# Substitutions in a minibinder against an archaeal TrmB domain

The target was an archaeal transcription regulator TrmB N-terminal domain-containing protein.

Target sequence: MVSMEQVENDMARELMVSMDVIKVYMLLIRKGMLNAREIADELKIDISKVNDALSNLLRDGACIEINGRYEALNPRFAVTNMYRMLCLRMNREVKRNERIDGIASILEKVYDDARR

Starting binder sequence: MKRKLKNKSSSNDDDLFDLIDKLLDFVEKIRKDPSDVDIDEVVEVLEEFDWGDDLGREIRYHFVKIIKNNNKDFLEKIIEKLKYKEDYLELLQ

Predicted starting complex, target first:
Amino acid sequence: MVSMEQVENDMARELMVSMDVIKVYMLLIRKGMLNAREIADELKIDISKVNDALSNLLRDGACIEINGRYEALNPRFAVTNMYRMLCLRMNREVKRNERIDGIASILEKVYDDARR
Amino acid sequence: MKRKLKNKSSSNDDDLFDLIDKLLDFVEKIRKDPSDVDIDEVVEVLEEFDWGDDLGREIRYHFVKIIKNNNKDFLEKIIEKLKYKEDYLELLQ
């Protein structure tokens, strides 16, 4: 049994993104659609760091923007896409990664539970 | 009886992964150069799964939302060709 904190740390390491990116994504899958100010208030981090994290997530297709609010995509789709984008940026072969798949599966449960 | 043909999604375990991979490939192509994308192929993939499947529906909705944010005109062309386009009309608004 791994803690959610450990899952988040593993995710940041495997995807080579800041913990701000992970924390923003995790908040969105738990809370649903939020704007940048709401995210900054919840996470108690500077809005500039929130906007940087959101830009990263948007670039990688892990969330979308609707009328100034942001919605996380299903982790199976989002985490897979973030990993694929990392592979492309590093000029690596895009192929399945067991650790990433495991993270996506764990986060999908969090995502599904938040939505009922 | 053609049992496998009756169950065209008989590849059951990986059909969703295959859908996700194909959709993500389309997203990348549409971002770079939508003229490289065959709209009929996109429609075929989107219609490959049972529209009543909750997870499949969610993944298709997320695909549509991403394309809307990247190229709304291209999304409109895709939706016009979908068999059950009424399900997606609100996403165009």

All structures and binding effects described here are model predictions, and experiments might show something different.

## Helices 1 and 3 of the binder

Trial 1 combined E58L, I59F and K65F in helix 3, and the modelled interaction got weaker. Binder E58 had hydrogen-bonded to target N74 and Y111, I59 had rested against target N74 and F77, and K65 had formed a salt bridge with target E71. The hydrophobic replacements could not supply those polar bonds, a possible cause, but the variant could not be placed reliably.

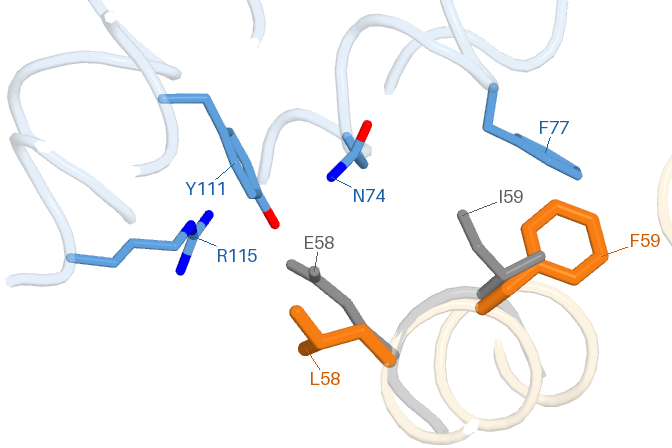
E58L and I59F overlaid on the earlier pose near target N74, F77 and Y111, with old side chains gray, new ones orange and target residues blue. These views use one predicted model apiece and draw its polar contacts as dashes; the text follows the consensus of the predictions, so the two can differ.

In trial 2, L16M and E28N in helix 1 were predicted to be damaging. Binder L16 had only grazed target R76, as E28 had target M85. Such marginal contacts did not explain the loss, and no dependable pose emerged.

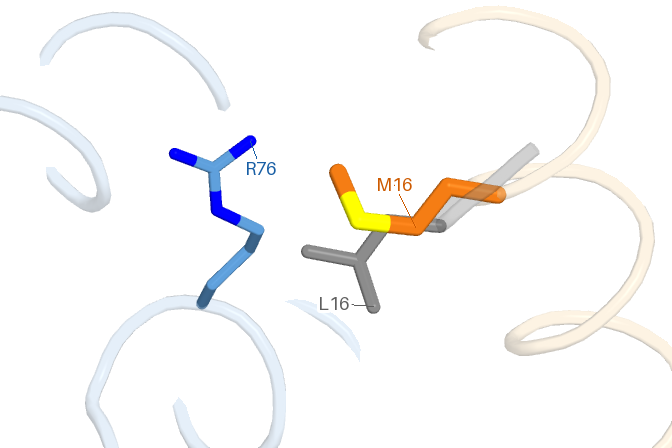
L16M overlaid on the earlier pose beside target R76.

Trial 3 paired D13E with E58N, which strengthened the modelled interaction and gave a new incumbent. Binder D13 had lacked a stable partner, whereas the longer E13 formed a salt bridge with target R76 and touched target R96, although it lay near the acidic target D101. Binder N58 kept the hydrogen bonds to target N74 and Y111 without placing a negative charge beside target D112. Either substitution, or both, could have helped.

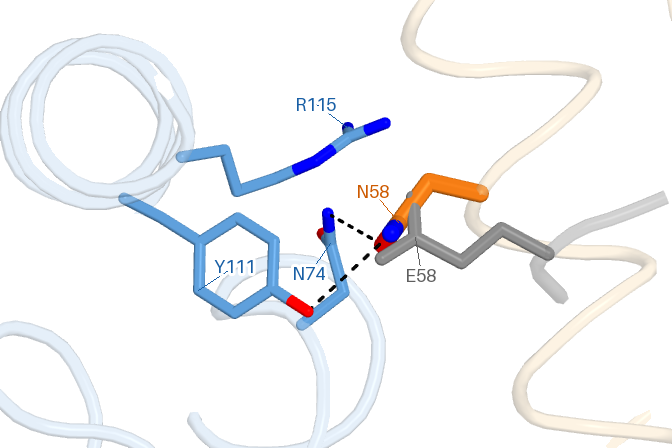
E58N with target N74, Y111 and R115.

## The surfaces facing target R96 and N74

F17E, H62N and F63L, tested in trial 4, were predicted to be severely damaging. Binder F17 had lain against target T80, Y83, V94, K95 and R96, while H62 had hydrogen-bonded to target E71, Y111 and the N74 backbone, and F63 had touched target F77. Removing all these rings may have cost too much buried surface, though the variant's placement was too uncertain to tell.

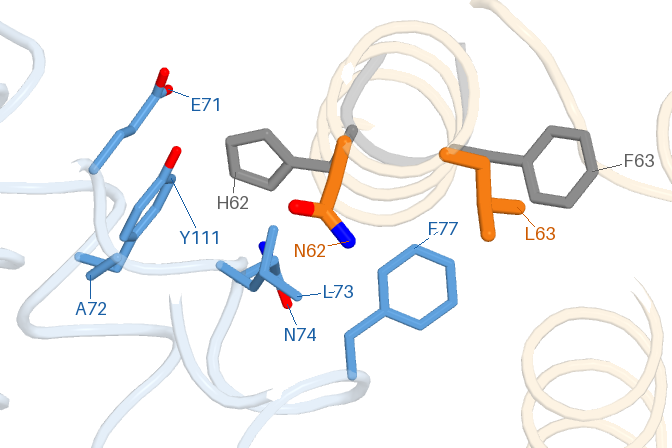
H62N and F63L overlaid on the earlier pose near target E71, L73, N74, F77 and Y111.

With F17H and I59E in trial 5, the modelled interaction became much weaker and no trustworthy pose was found. Histidine offered a smaller, more polar ring to the patch around target T80 and V94, and glutamate put a charge where binder I59 had met target F77. Both plausibly suited these surfaces poorly, but their effects were not separated.

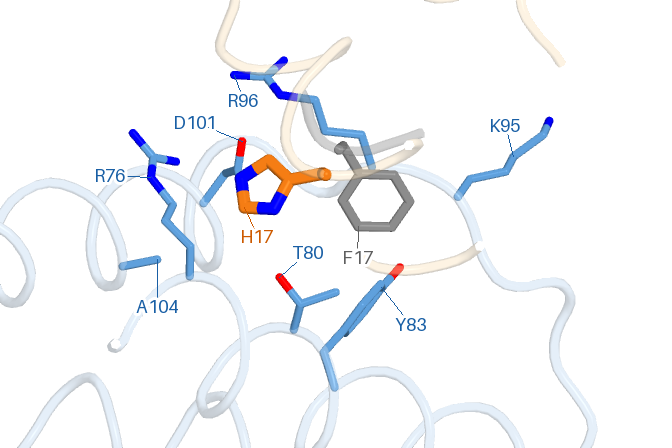
F17H overlaid on the earlier pose near target T80, Y83, K95 and R96.

Trial 6 made E13M alone, which was predicted to be highly damaging and left the binder's position unresolved. Methionine has similar reach to glutamate but cannot form its salt bridge with target R76. This suggested that charge mattered here, between the target's basic R76 and R96.

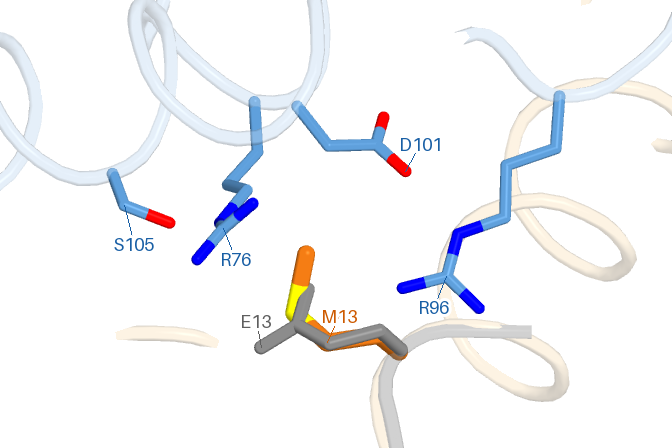
E13M with target R76, R96 and D101.

In trial 7, H62F weakened the modelled interaction greatly, again without a reliable pose. Phenylalanine retained a ring that might lie against target L73 and F77, but lacked the nitrogens with which histidine had bonded to target E71, Y111 and the N74 backbone. A purely hydrophobic side chain appeared insufficient.

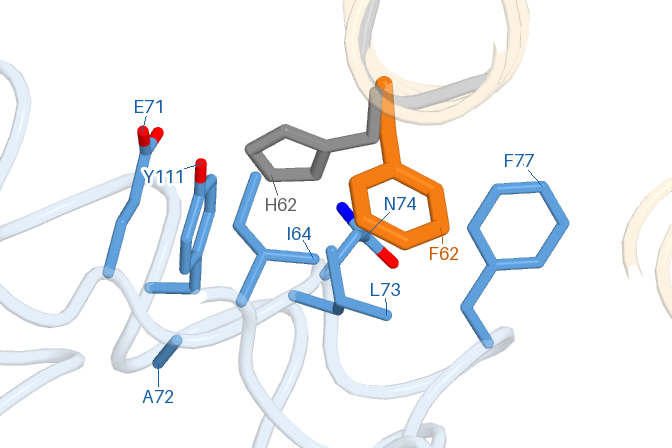
H62F overlaid on the earlier pose near target E71, L73, N74, F77 and Y111.

H62D, in trial 8, was predicted to be highly advantageous and entered the incumbent. Binder D62 gave up the hydrogen bonds to target E71 and Y111, but bonded to both the backbone and side chain of target N74 and still touched target L73. Nearby, the side chain of binder N58 switched its hydrogen bonds to target E108 and D112, while its backbone bonded to target N74. This rearranged network apparently outweighed having a carboxylate close to target E71.

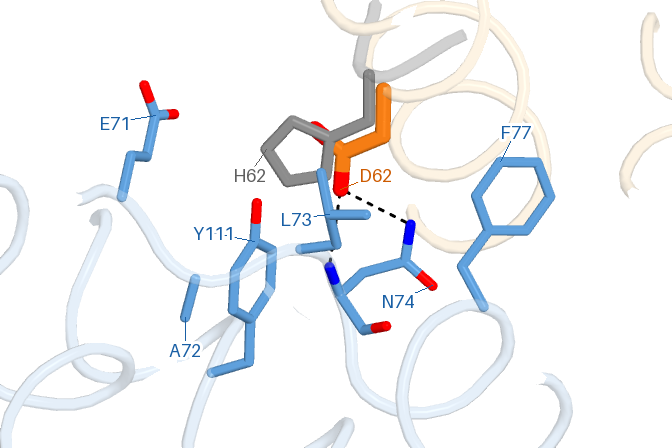
H62D with target E71, L73, N74, F77 and Y111.

## Target F77 and its flanks

Trial 9 introduced I20T, E28D and Q93N, and the modelled interaction got far weaker. Binder T20 still met target R76, F77 and T80, D28 gained a salt bridge with target R84, and position 93 remained without a stable partner. The contacts showed no obvious defect, although threonine offered less hydrophobic surface than isoleucine.

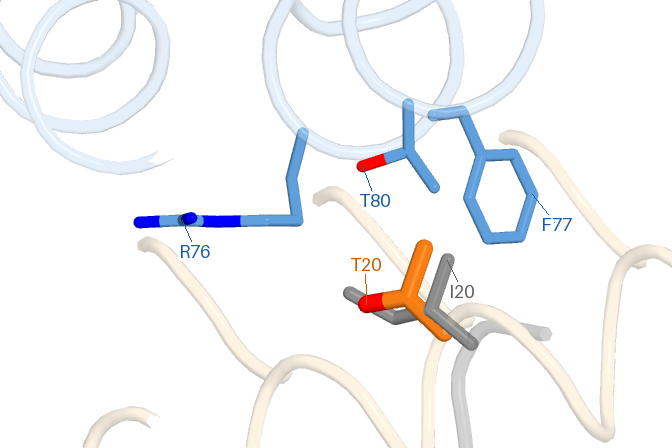
I20T with target R76, F77 and T80.

K65R was predicted to be tolerated in trial 10, with essentially no change, and the incumbent kept its lysine. Arginine preserved the salt bridge with target E71 and added contact with target I64. Either basic side chain seemed able to serve this acidic partner.

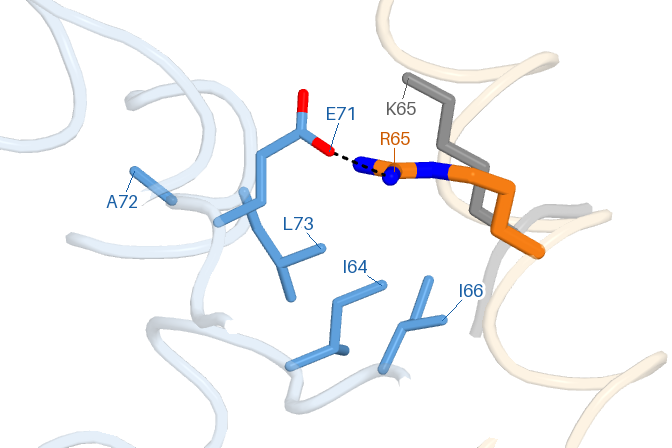
K65R with target I64, E71 and L73.

In trial 11, E13Q, L24F and F63V together caused a large fall in predicted binding. Neutral Q13 still touched target R96 but lost the salt bridge to target R76. Binder F24 reached target D60 and M85 while leaving target F77 and T80, which leucine had covered. Binder V63 retained contact with target F77, but binder L23 lost it. Both the missing charge and the reduced cover of that ring were plausible causes.

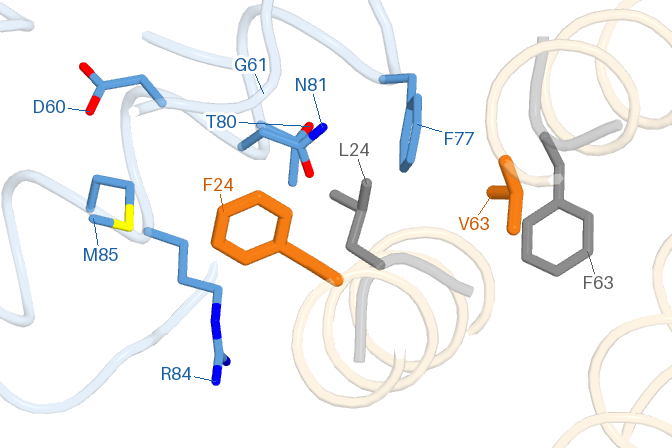
L24F and F63V with target D60, F77, T80, N81, R84 and M85.

Trial 12 coupled I20T with N69Q, a pair predicted to be strongly damaging, and the variant could not be positioned with confidence. Besides reducing hydrophobic surface beside target F77, it lengthened the amide with which binder N69 had hydrogen-bonded to the backbone of target E65. The contribution of each remained unknown.

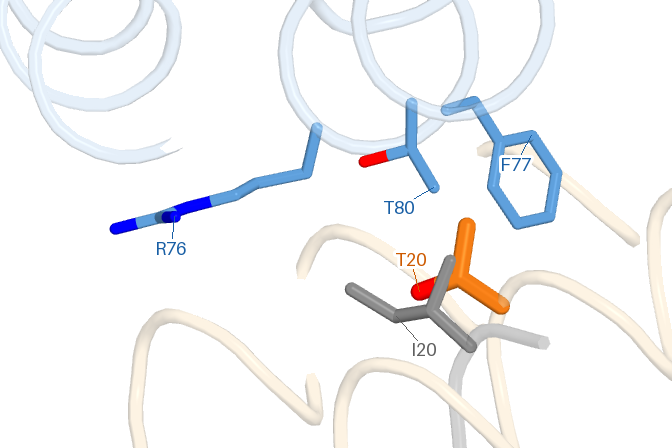
I20T with target R76, F77 and T80.

The modelled interaction was also much weaker in trial 13, with L24F and D62N. Binder F24 again left target F77 and T80 for target D60 and M85. Binder N62 kept the hydrogen bond to the backbone of target N74 but not to its side chain, and binder N58 lost its bonds to target E108 and D112. Relieving the like-charge pairing with target E71 evidently did not compensate.

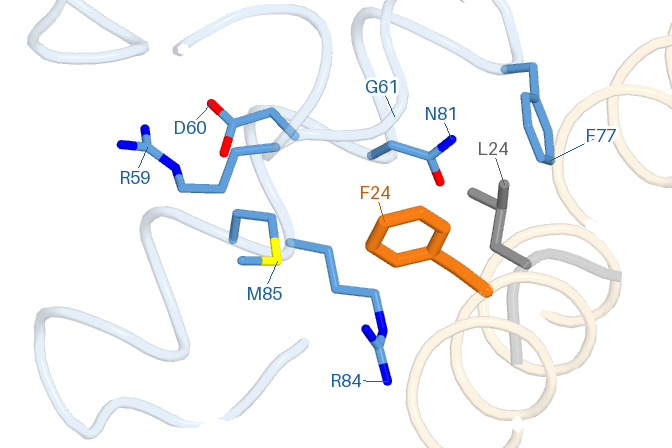
L24F with target D60, F77, N81, R84 and M85.

I66M alone, in trial 14, was predicted to be very damaging. Methionine touched target L73 and F77 just as isoleucine had, so the local contacts gave no explanation. Farther along helix 3, binder L55 lost target R76 and binder N58 lost its backbone hydrogen bond to target N74. The unbranched, flexible side chain may have seated the helix less well.

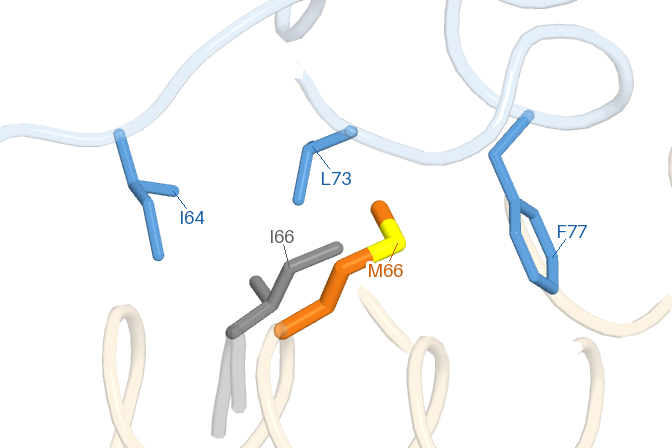
I66M with target I64, L73 and F77.

Trial 15 isolated I20T, and the modelled interaction weakened sharply. Binder T20 stayed against target F77 and T80 but no longer reached target R76. This substitution was thus enough by itself for a large loss. Because that contact had survived in trial 9, the likelier common cause was a smaller, more polar side chain on a hydrophobic patch.

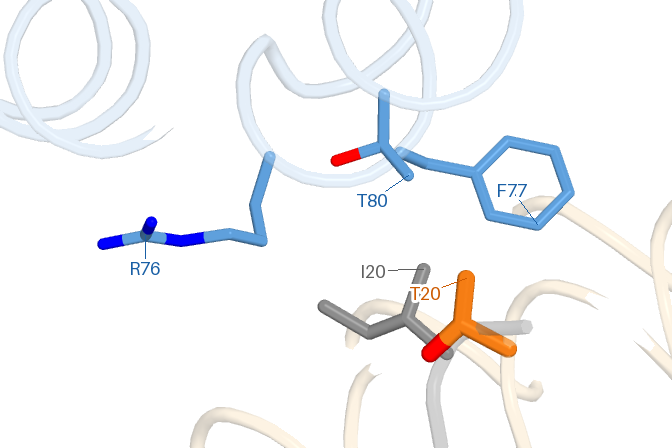
I20T with target R76, F77 and T80.

## The hydrophobic patch at target L73 and F77

Trial 16 combined D62Y and I66V, which were predicted to be severely damaging. The pose shifted, and binder Y62 lay against target G61, L73 and F77 without aspartate's hydrogen bonds to target N74. The shorter V66 made no lasting contact with the target. Lost polar anchoring and lost hydrophobic reach could each have contributed.

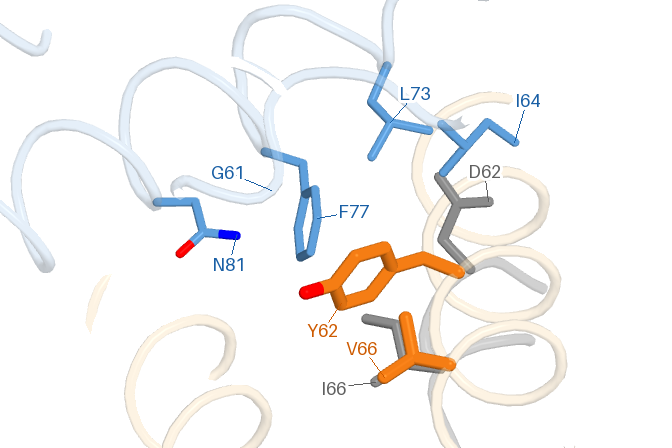
D62Y and I66V near target G61, L73 and F77, with the old binder overlaid on the new pose.

In trial 17, L24M, N58D and I66L made the modelled interaction much stronger, and all were carried into the incumbent. Binder M24 released target T80 but, unlike phenylalanine, stayed on target F77 as well as N81 and R84. Binder L66 kept target L73 and F77 and extended to target I64. Binder D58 hydrogen-bonded to target N74 despite lying near the acidic target D112, while binder D62 retained only its bond to the N74 backbone. Broader hydrophobic contact may have helped, but no substitution could be credited individually.

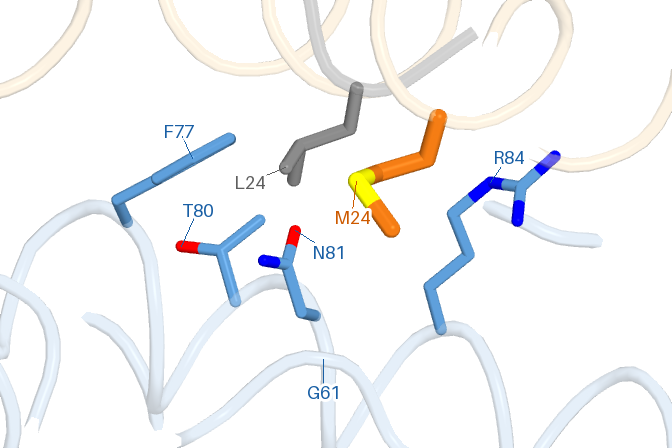
L24M with target F77, T80, N81 and R84.

F63Q, in trial 18, was predicted to be highly damaging. Binder F63 had only brushed target F77, and glutamine did contact that ring. However, binder L23 and I59 lost target F77, and binder L16 lost target R76. Phenylalanine may therefore have acted indirectly, by holding neighbouring side chains in place.

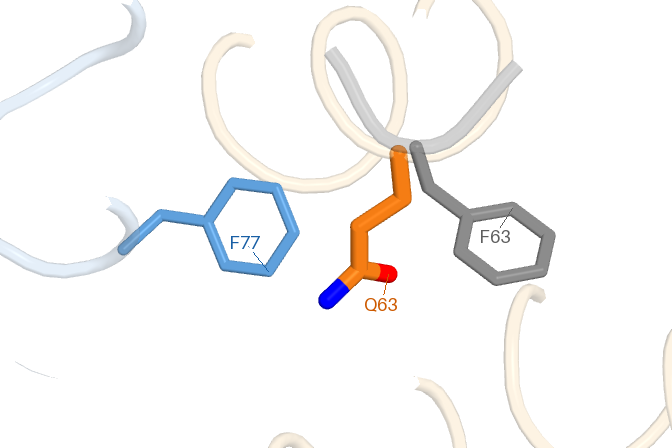
F63Q beside target F77.

## The assembled interface

The best design came from trial 17 and differed from the start by D13E, L24M, E58D, H62D and I66L. Its predicted binding was far stronger, and its interface was modelled with confidence.

Final binder sequence: MKRKLKNKSSSNEDDLFDLIDKLMDFVEKIRKDPSDVDIDEVVEVLEEFDWGDDLGRDIRYDFVKLIKNNNKDFLEKIIEKLKYKEDYLELLQ

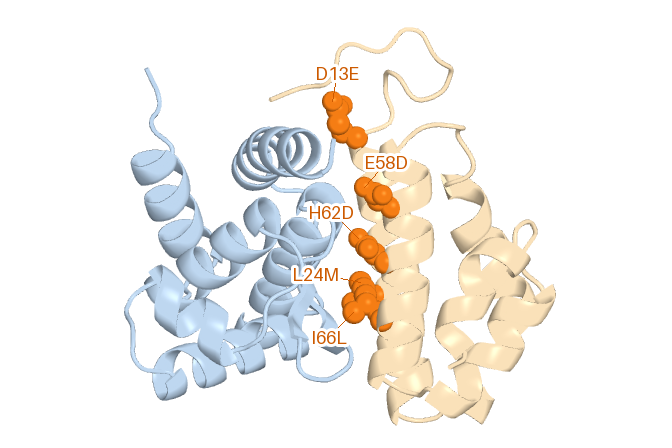
The final complex, with the target pale blue, the binder pale orange and side chains that differ from the start shown as orange spheres.

The predictions favored hydrophobic cover for target F77 and its neighbours L73 and T80, supplied by binder F17, I20, L23, M24, I59 and L66, with F63 apparently in support. Shape mattered, since threonine at 20, methionine at 66 and glutamine at 63 were each damaging alone. Both variants with phenylalanine at 24, and both that replaced F17, also fared poorly, although they carried other substitutions.

Beside target N74, the predictions favored short hydrogen-bonding side chains: aspartate at binder position 62, where no variant with an aromatic or amide replacement improved, and aspartate or asparagine at 58. At the edges they favored complementary charge, with lysine or arginine at 65 facing target E71, binder D21 and D25 facing target R84, and binder E13 and D14 near target R96. Neutral replacements at 13 were disfavored, even though its salt bridge to target R76 was absent from the final model.